# Reading a nanobody's interface with a response regulator

The target is a response regulator from Sphaerotilaceae, possibly a single domain of the protein.

Target sequence: MNTTDAALPVLVVGADRATAELLREWLADSGCAVEEDPSRGSGPGRYALIVVDVPYPRQGKTEPLQRMAHEYPGTPVIALSPTFHPSVEPSGEAARALGVHAVLPKPLHRGTLVAAAHRLLQLPPPPP

The site includes the target's strand residues Leu8 and Pro9, its loop from Pro44 to Ala48, and the nearby Pro76, Leu121 and Gln122. The binder is a 112-residue nanobody, numbered sequentially rather than by an antibody scheme, and every edit is made to it.

Starting nanobody: EVQLVESGGGLVQAGGSLRLSCVASGITIKNRFMAWYRQPPGNERDWVATIVRRMTMYADSVKGRFTVSRDNAKNTLYLQMNSLEPEDTATYYCWDQAKDIWGQGTLVTVSS

All structures and binding changes here are computational predictions, not experimental observations.

## Side chains in CDR2 and CDR3

What does p.Val52Phe do in CDR2, where valine rests against target Leu8? The candidate is expected to be a weaker binder than the starting design. It has no reliable pose, but a ring may be too bulky here.

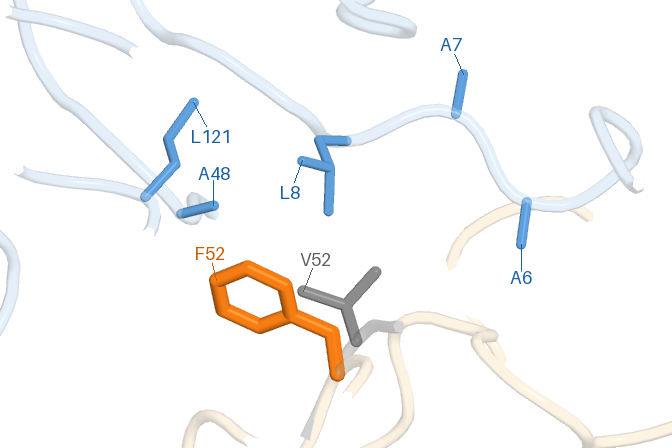
The p.Val52Phe edit near target Leu8, with the old side chain gray, the new one orange and target residues blue. Throughout, dashed lines are the polar contacts of just the one model drawn; only those that persist from model to model count as bonds in the text.

How does p.Met57Val fare, given that this CDR2 methionine touches target Ala48 and Thr75? A much weaker binder is expected, with no dependable placement on the target. Short, branched valine perhaps lacks the necessary reach.

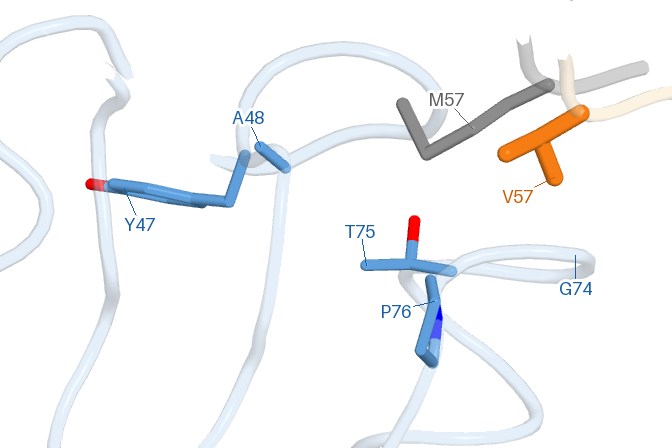
The p.Met57Val edit beside target Ala48 and Thr75.

In CDR3, Gln97 has no lasting target contact, so what comes of p.Gln97Tyr? This candidate is expected to be a stronger binder and becomes the best design so far. Tyrosine lies against target Pro9 and Arg40, hydrogen-bonds to Glu35, and bonds to Arg40 through its own backbone. A ring with a polar tip seems suited to this mixed surface. Elsewhere, binder Thr50 gains a backbone partner in target Gly45, while binder Trp47 leaves target Gly74.

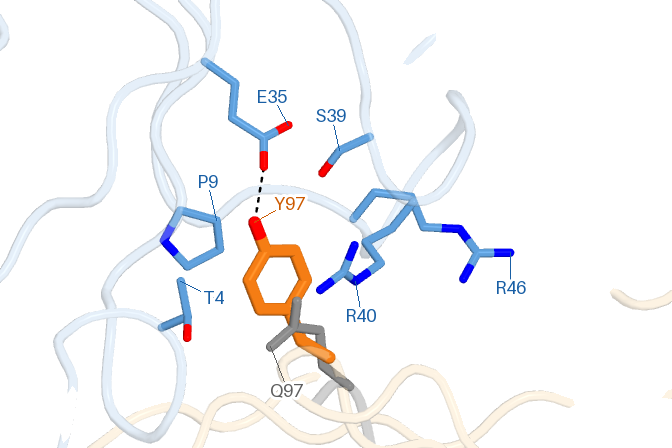
The p.Gln97Tyr edit among target Pro9, Glu35 and Arg40.

With Met57 now touching only target Thr75, what follows from p.Met57Arg? It is expected to make a stronger binder, and is kept. Arginine hydrogen-bonds to the backbone of target Ala48 and Leu120 and presses against Ala48 and Pro76. Its length probably delivers hydrogen-bond donors to otherwise distant carbonyls. The bond to target Gly45 also passes from binder Thr50 to Tyr37.

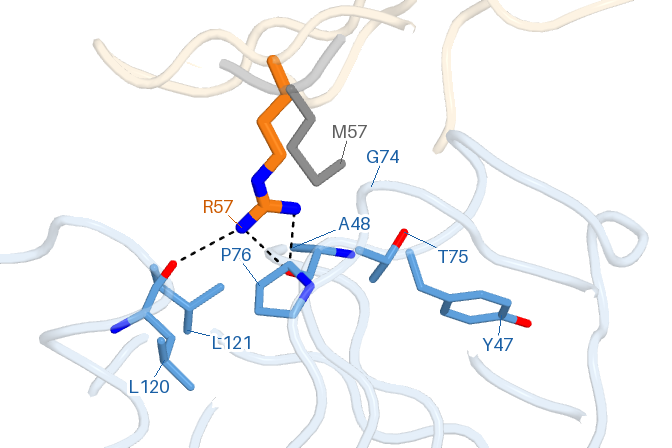
The p.Met57Arg edit with target Ala48, Pro76 and Leu120.

What happens when p.Tyr97Ser replaces the residue touching target Pro9, Glu35 and Arg40? The expectation is a much weaker binder. Serine keeps the backbone bond to Arg40 and adds another hydrogen bond there, but loses Pro9 and Glu35. A hydroxyl apparently cannot substitute for the ring's surface and reach.

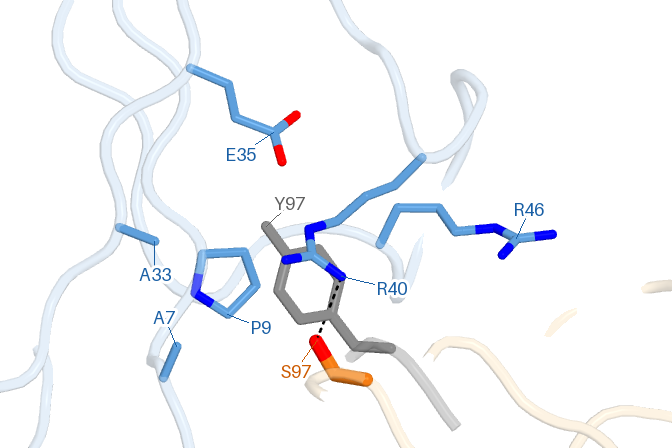
The p.Tyr97Ser edit near target Pro9, Glu35 and Arg40.

## Across the three CDR loops

How do p.Thr28Ser, p.Val52Gly, p.Arg54Thr and p.Ala98Glu perform together? Beforehand, Thr28 and Arg54 have no stable contacts, Val52 touches target Leu8, and Ala98 touches target Asp5 while bonding through its backbone to Arg40.

The candidate is expected to be a stronger binder, and all four edits carry forward. Thr54 hydrogen-bonds to the backbone of target Leu121 and meets Gln122 and Leu123. Glu98 keeps the Arg40 bond and touches target Thr4, while Ser28 and Gly52 make no lasting contact. The new Thr54 contacts may help, but no edit can be credited alone.

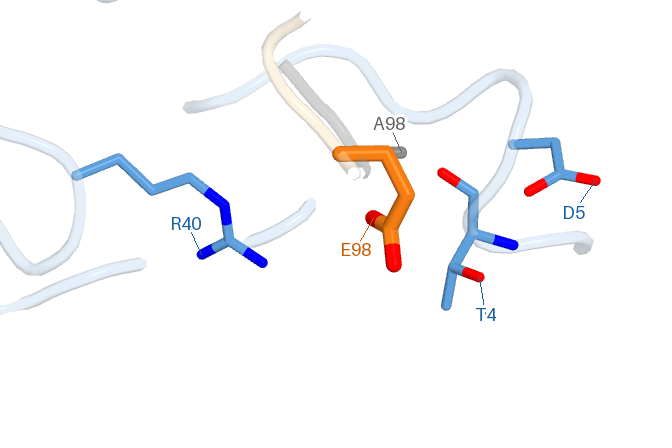
The p.Ala98Glu edit with target Thr4, Asp5 and Arg40.

What about p.Phe33Ile, p.Tyr97Pro, p.Glu98Ser and p.Asp100Leu? Phe33, in CDR1, covers target Pro9, Arg46, Tyr47 and Ala48. The other three all contact target Arg40, with Tyr97 also reaching Pro9 and Glu35, and Glu98 reaching Thr4.

This combination is expected to be a far weaker binder, and no convincing pose emerges. Removing two rings and constraining the backbone with proline could each contribute.

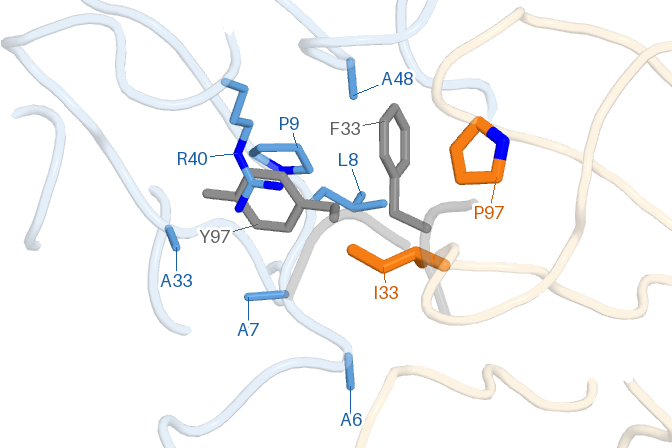
The p.Phe33Ile and p.Tyr97Pro edits around target Pro9, Arg40 and Ala48.

Where do p.Asn31Ser, p.Arg53Tyr, p.Arg57Lys and p.Glu98Gln lead? Asn31 grazes target Asp5 and Ala6. Arg53 touches target Leu8 and bonds to the Ala6 and Ser30 backbones. Arg57 bonds to target Ala48 and Leu120, and Glu98 contacts target Thr4 and Arg40.

A weaker binder is expected. Ser31 rests on target Ala6, Tyr53 turns to Met1 and Leu123, Lys57 only brushes Gly74, and Gln98 keeps just the Arg40 bond. Losing both arginines' hydrogen bonds is a plausible cause, though the edits are not separated.

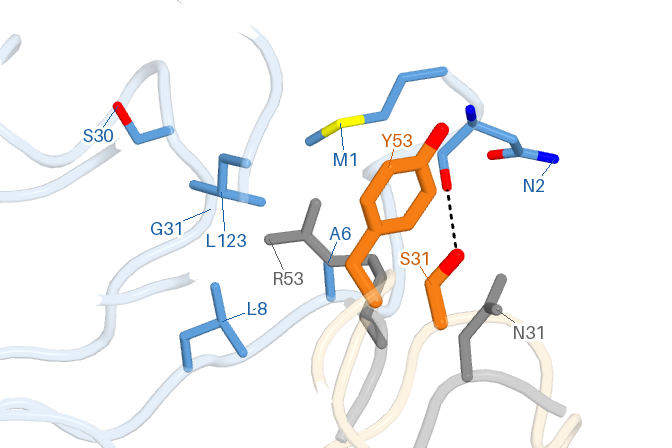
The p.Arg53Tyr and p.Asn31Ser edits near target Met1, Ala6, Ser30 and Leu123.

What results from p.Arg32Tyr, p.Phe33Leu, p.Arg53Val and p.Thr54Ser? Arg32 forms a salt bridge with target Asp5, and Phe33 covers the target patch around Pro9. Arg53 contacts target Ala6, Leu8 and Ser30, while Thr54 meets target Leu121 to Leu123.

The candidate is expected to be a much weaker binder. It docks differently, with the edited residues near target Arg58, Gln59, Glu63 and Leu98. Perhaps too many anchors disappear at once to hold the original pose.

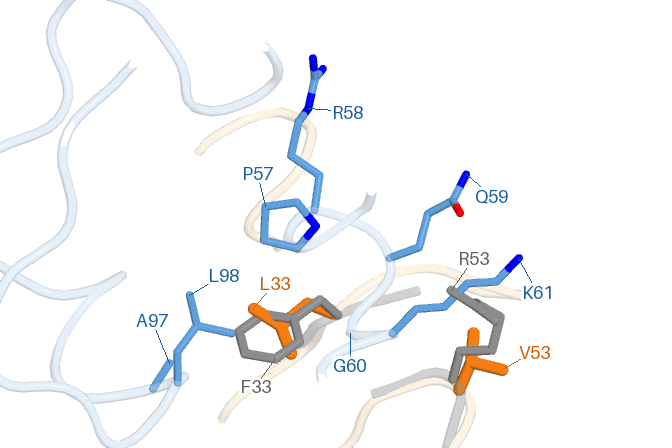
The p.Phe33Leu and p.Arg53Val edits, with the binders superimposed, near target Arg58, Gln59 and Leu98.

## Around target Arg40, Ala48 and Leu121

What is the effect of p.Arg57Tyr, where arginine bonds to target Ala48 and Leu120 and touches Pro76? It is expected to yield a far weaker binder, without a trustworthy pose. A rigid ring with one hydroxyl probably cannot reproduce arginine's two backbone bonds.

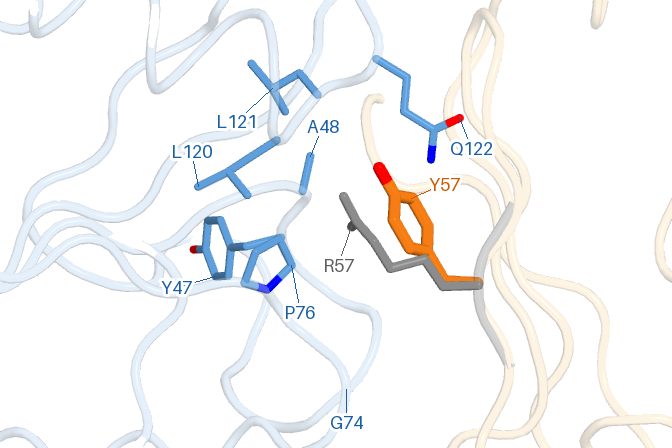
The p.Arg57Tyr edit overlaid on the earlier pose, by target Ala48, Pro76 and Leu120.

Asp100 in CDR3 lies against target Arg40, so how does p.Asp100Leu fare alone? A much weaker binder is expected, and its position is uncertain. Leucine is similar in size but nonpolar, which suggests that aspartate's charge or polarity matters beside the positive arginine.

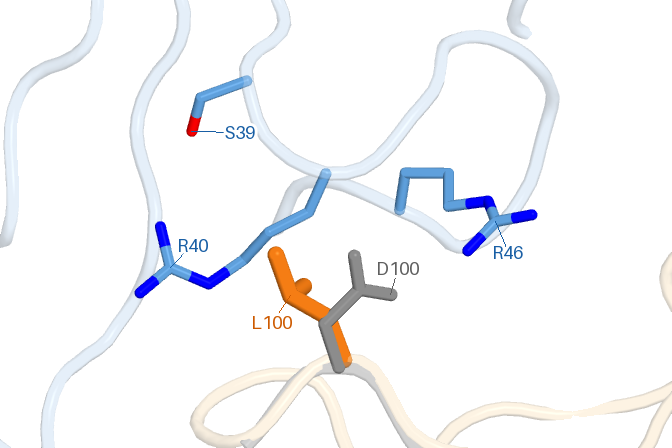
The p.Asp100Leu edit overlaid on the earlier pose, by target Arg40.

What does p.Thr54Leu change, given threonine's bond to target Leu121 and contacts with Gln122 and Leu123? The candidate is expected to be about as strong a binder as the best design so far, and is not adopted. Leucine touches target Leu123 and Pro124, while binder Arg53 leaves target Leu8. Nonpolar contact may offset the lost hydrogen bond.

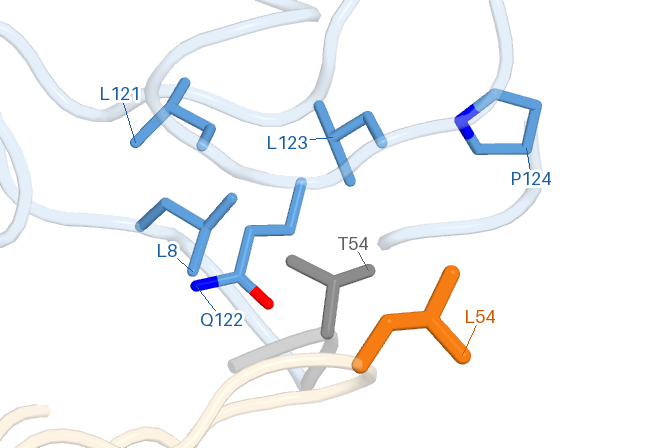
The p.Thr54Leu edit along target Leu121 to Pro124.

Met55 in CDR2 now only skims target Leu121 and Gln122, so what follows from p.Met55Ile? A stronger binder is expected, and the edit is retained. Isoleucine settles against target Ala48, Leu121 and Gln122. Its compact, less flexible shape probably fits this largely nonpolar spot more snugly.

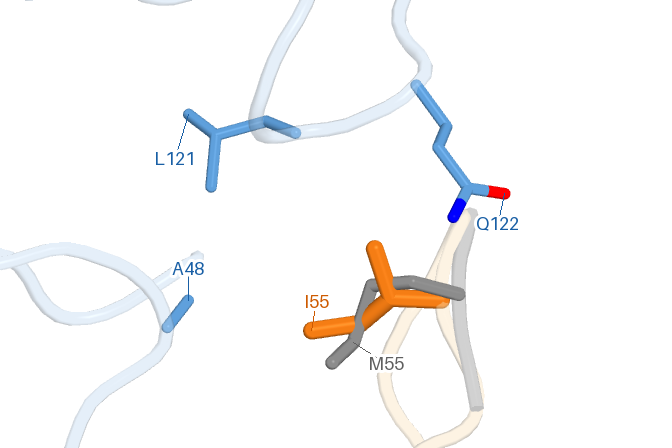
The p.Met55Ile edit with target Ala48, Leu121 and Gln122.

How do p.Phe33Trp, p.Thr54Lys, p.Arg57Phe and p.Trp95Tyr combine? Phe33 covers target Pro9 and Arg46 to Ala48, and Thr54 bonds to target Leu121. Arg57 bonds to target Ala48 and Leu120, while Trp95 touches target Arg40 and Arg46.

Together they are expected to make a far weaker binder, with no settled pose. Phenylalanine cannot supply Arg57's side-chain hydrogen bonds, but the other edits may also contribute.

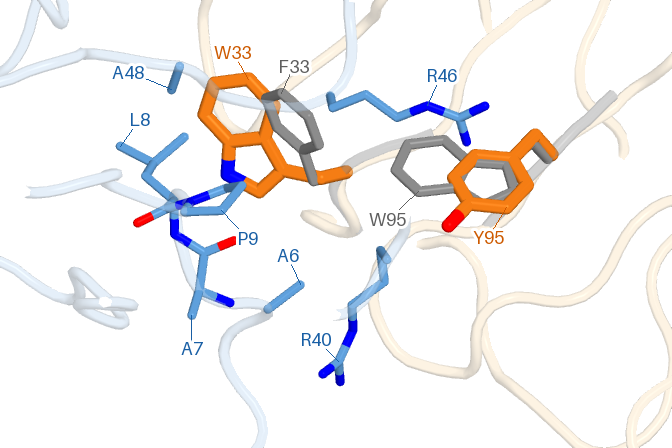
The p.Phe33Trp and p.Trp95Tyr edits overlaid on the earlier pose, near target Pro9, Arg40 and Arg46.

What happens when p.Arg57Gly removes the side chain contacting target Ala48, Pro76 and Leu120? The candidate is expected to be a much weaker binder. Glycine makes no lasting contact, supporting the inference that arginine contributes actively here.

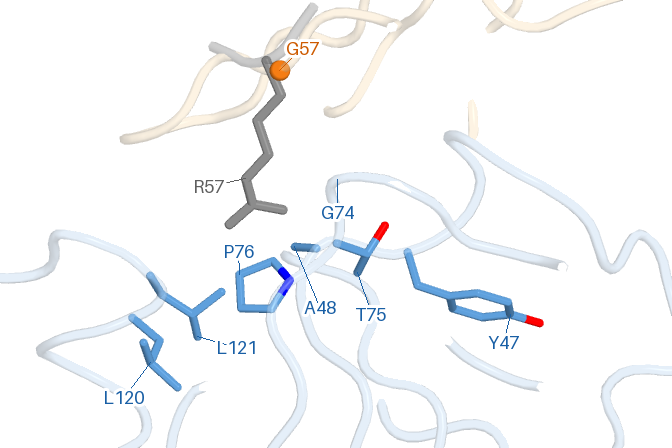
The p.Arg57Gly edit near target Ala48, Pro76 and Leu120.

And p.Asp100Ile, at the aspartate resting on target Arg40? A far weaker binder is expected, with no reliable pose. Isoleucine fares like leucine, pointing to lost charge or polarity more than a particular shape.

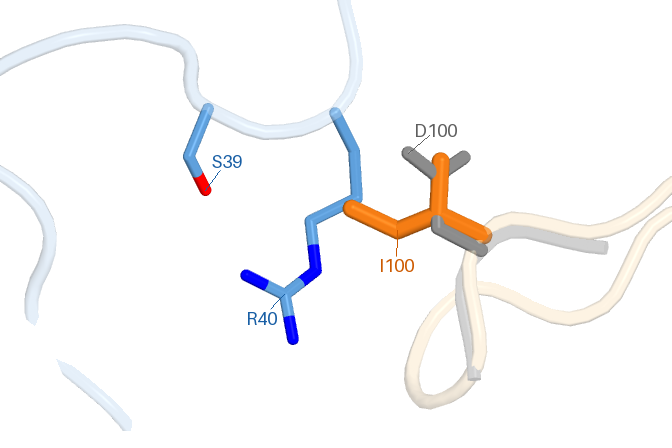
The p.Asp100Ile edit overlaid on the earlier pose, by target Ser39 and Arg40.

## The assembled interface

The best design overall carries p.Thr28Ser, p.Val52Gly, p.Arg54Thr, p.Met55Ile, p.Met57Arg, p.Gln97Tyr and p.Ala98Glu. It is expected to be a far stronger binder than the start, and its interface is predicted with confidence.

Final nanobody: EVQLVESGGGLVQAGGSLRLSCVASGISIKNRFMAWYRQPPGNERDWVATIGRTITRYADSVKGRFTVSRDNAKNTLYLQMNSLEPEDTATYYCWDYEKDIWGQGTLVTVSS

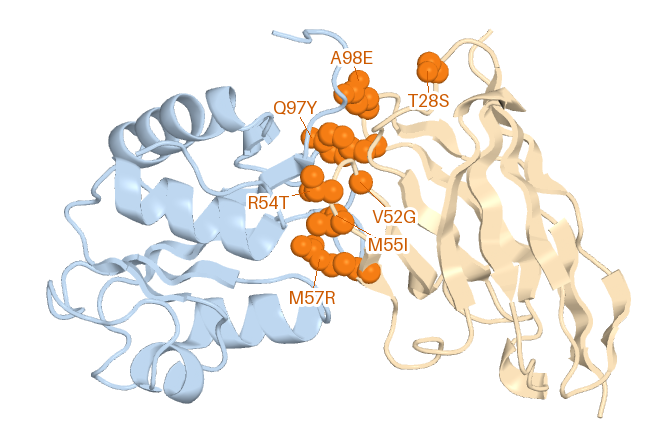
The final complex, with the target pale blue, the binder pale orange and the changed side chains as orange spheres.

## What this target wants

The predictions favor arginine at binder position 57, reaching the backbone of target Ala48 and Leu120, and tyrosine at 97, spanning target Pro9, Glu35 and Arg40. They also favor compact, nonpolar isoleucine at 55 against target Ala48 and Leu121, and aspartate at 100 beside target Arg40. Position 54 accepts threonine or leucine.

Binder Phe33 and Trp95 provide aromatic contact around target Arg46, and binder Arg53 bonds to target Ser30, although these were changed only in combinations. The unedited binder residues Tyr37, Trp47 and Thr50 hold target Pro44 and Gly45.

The predictions disfavor phenylalanine at 52, short or aromatic side chains at 57, serine at 97, and branched nonpolar residues at 100.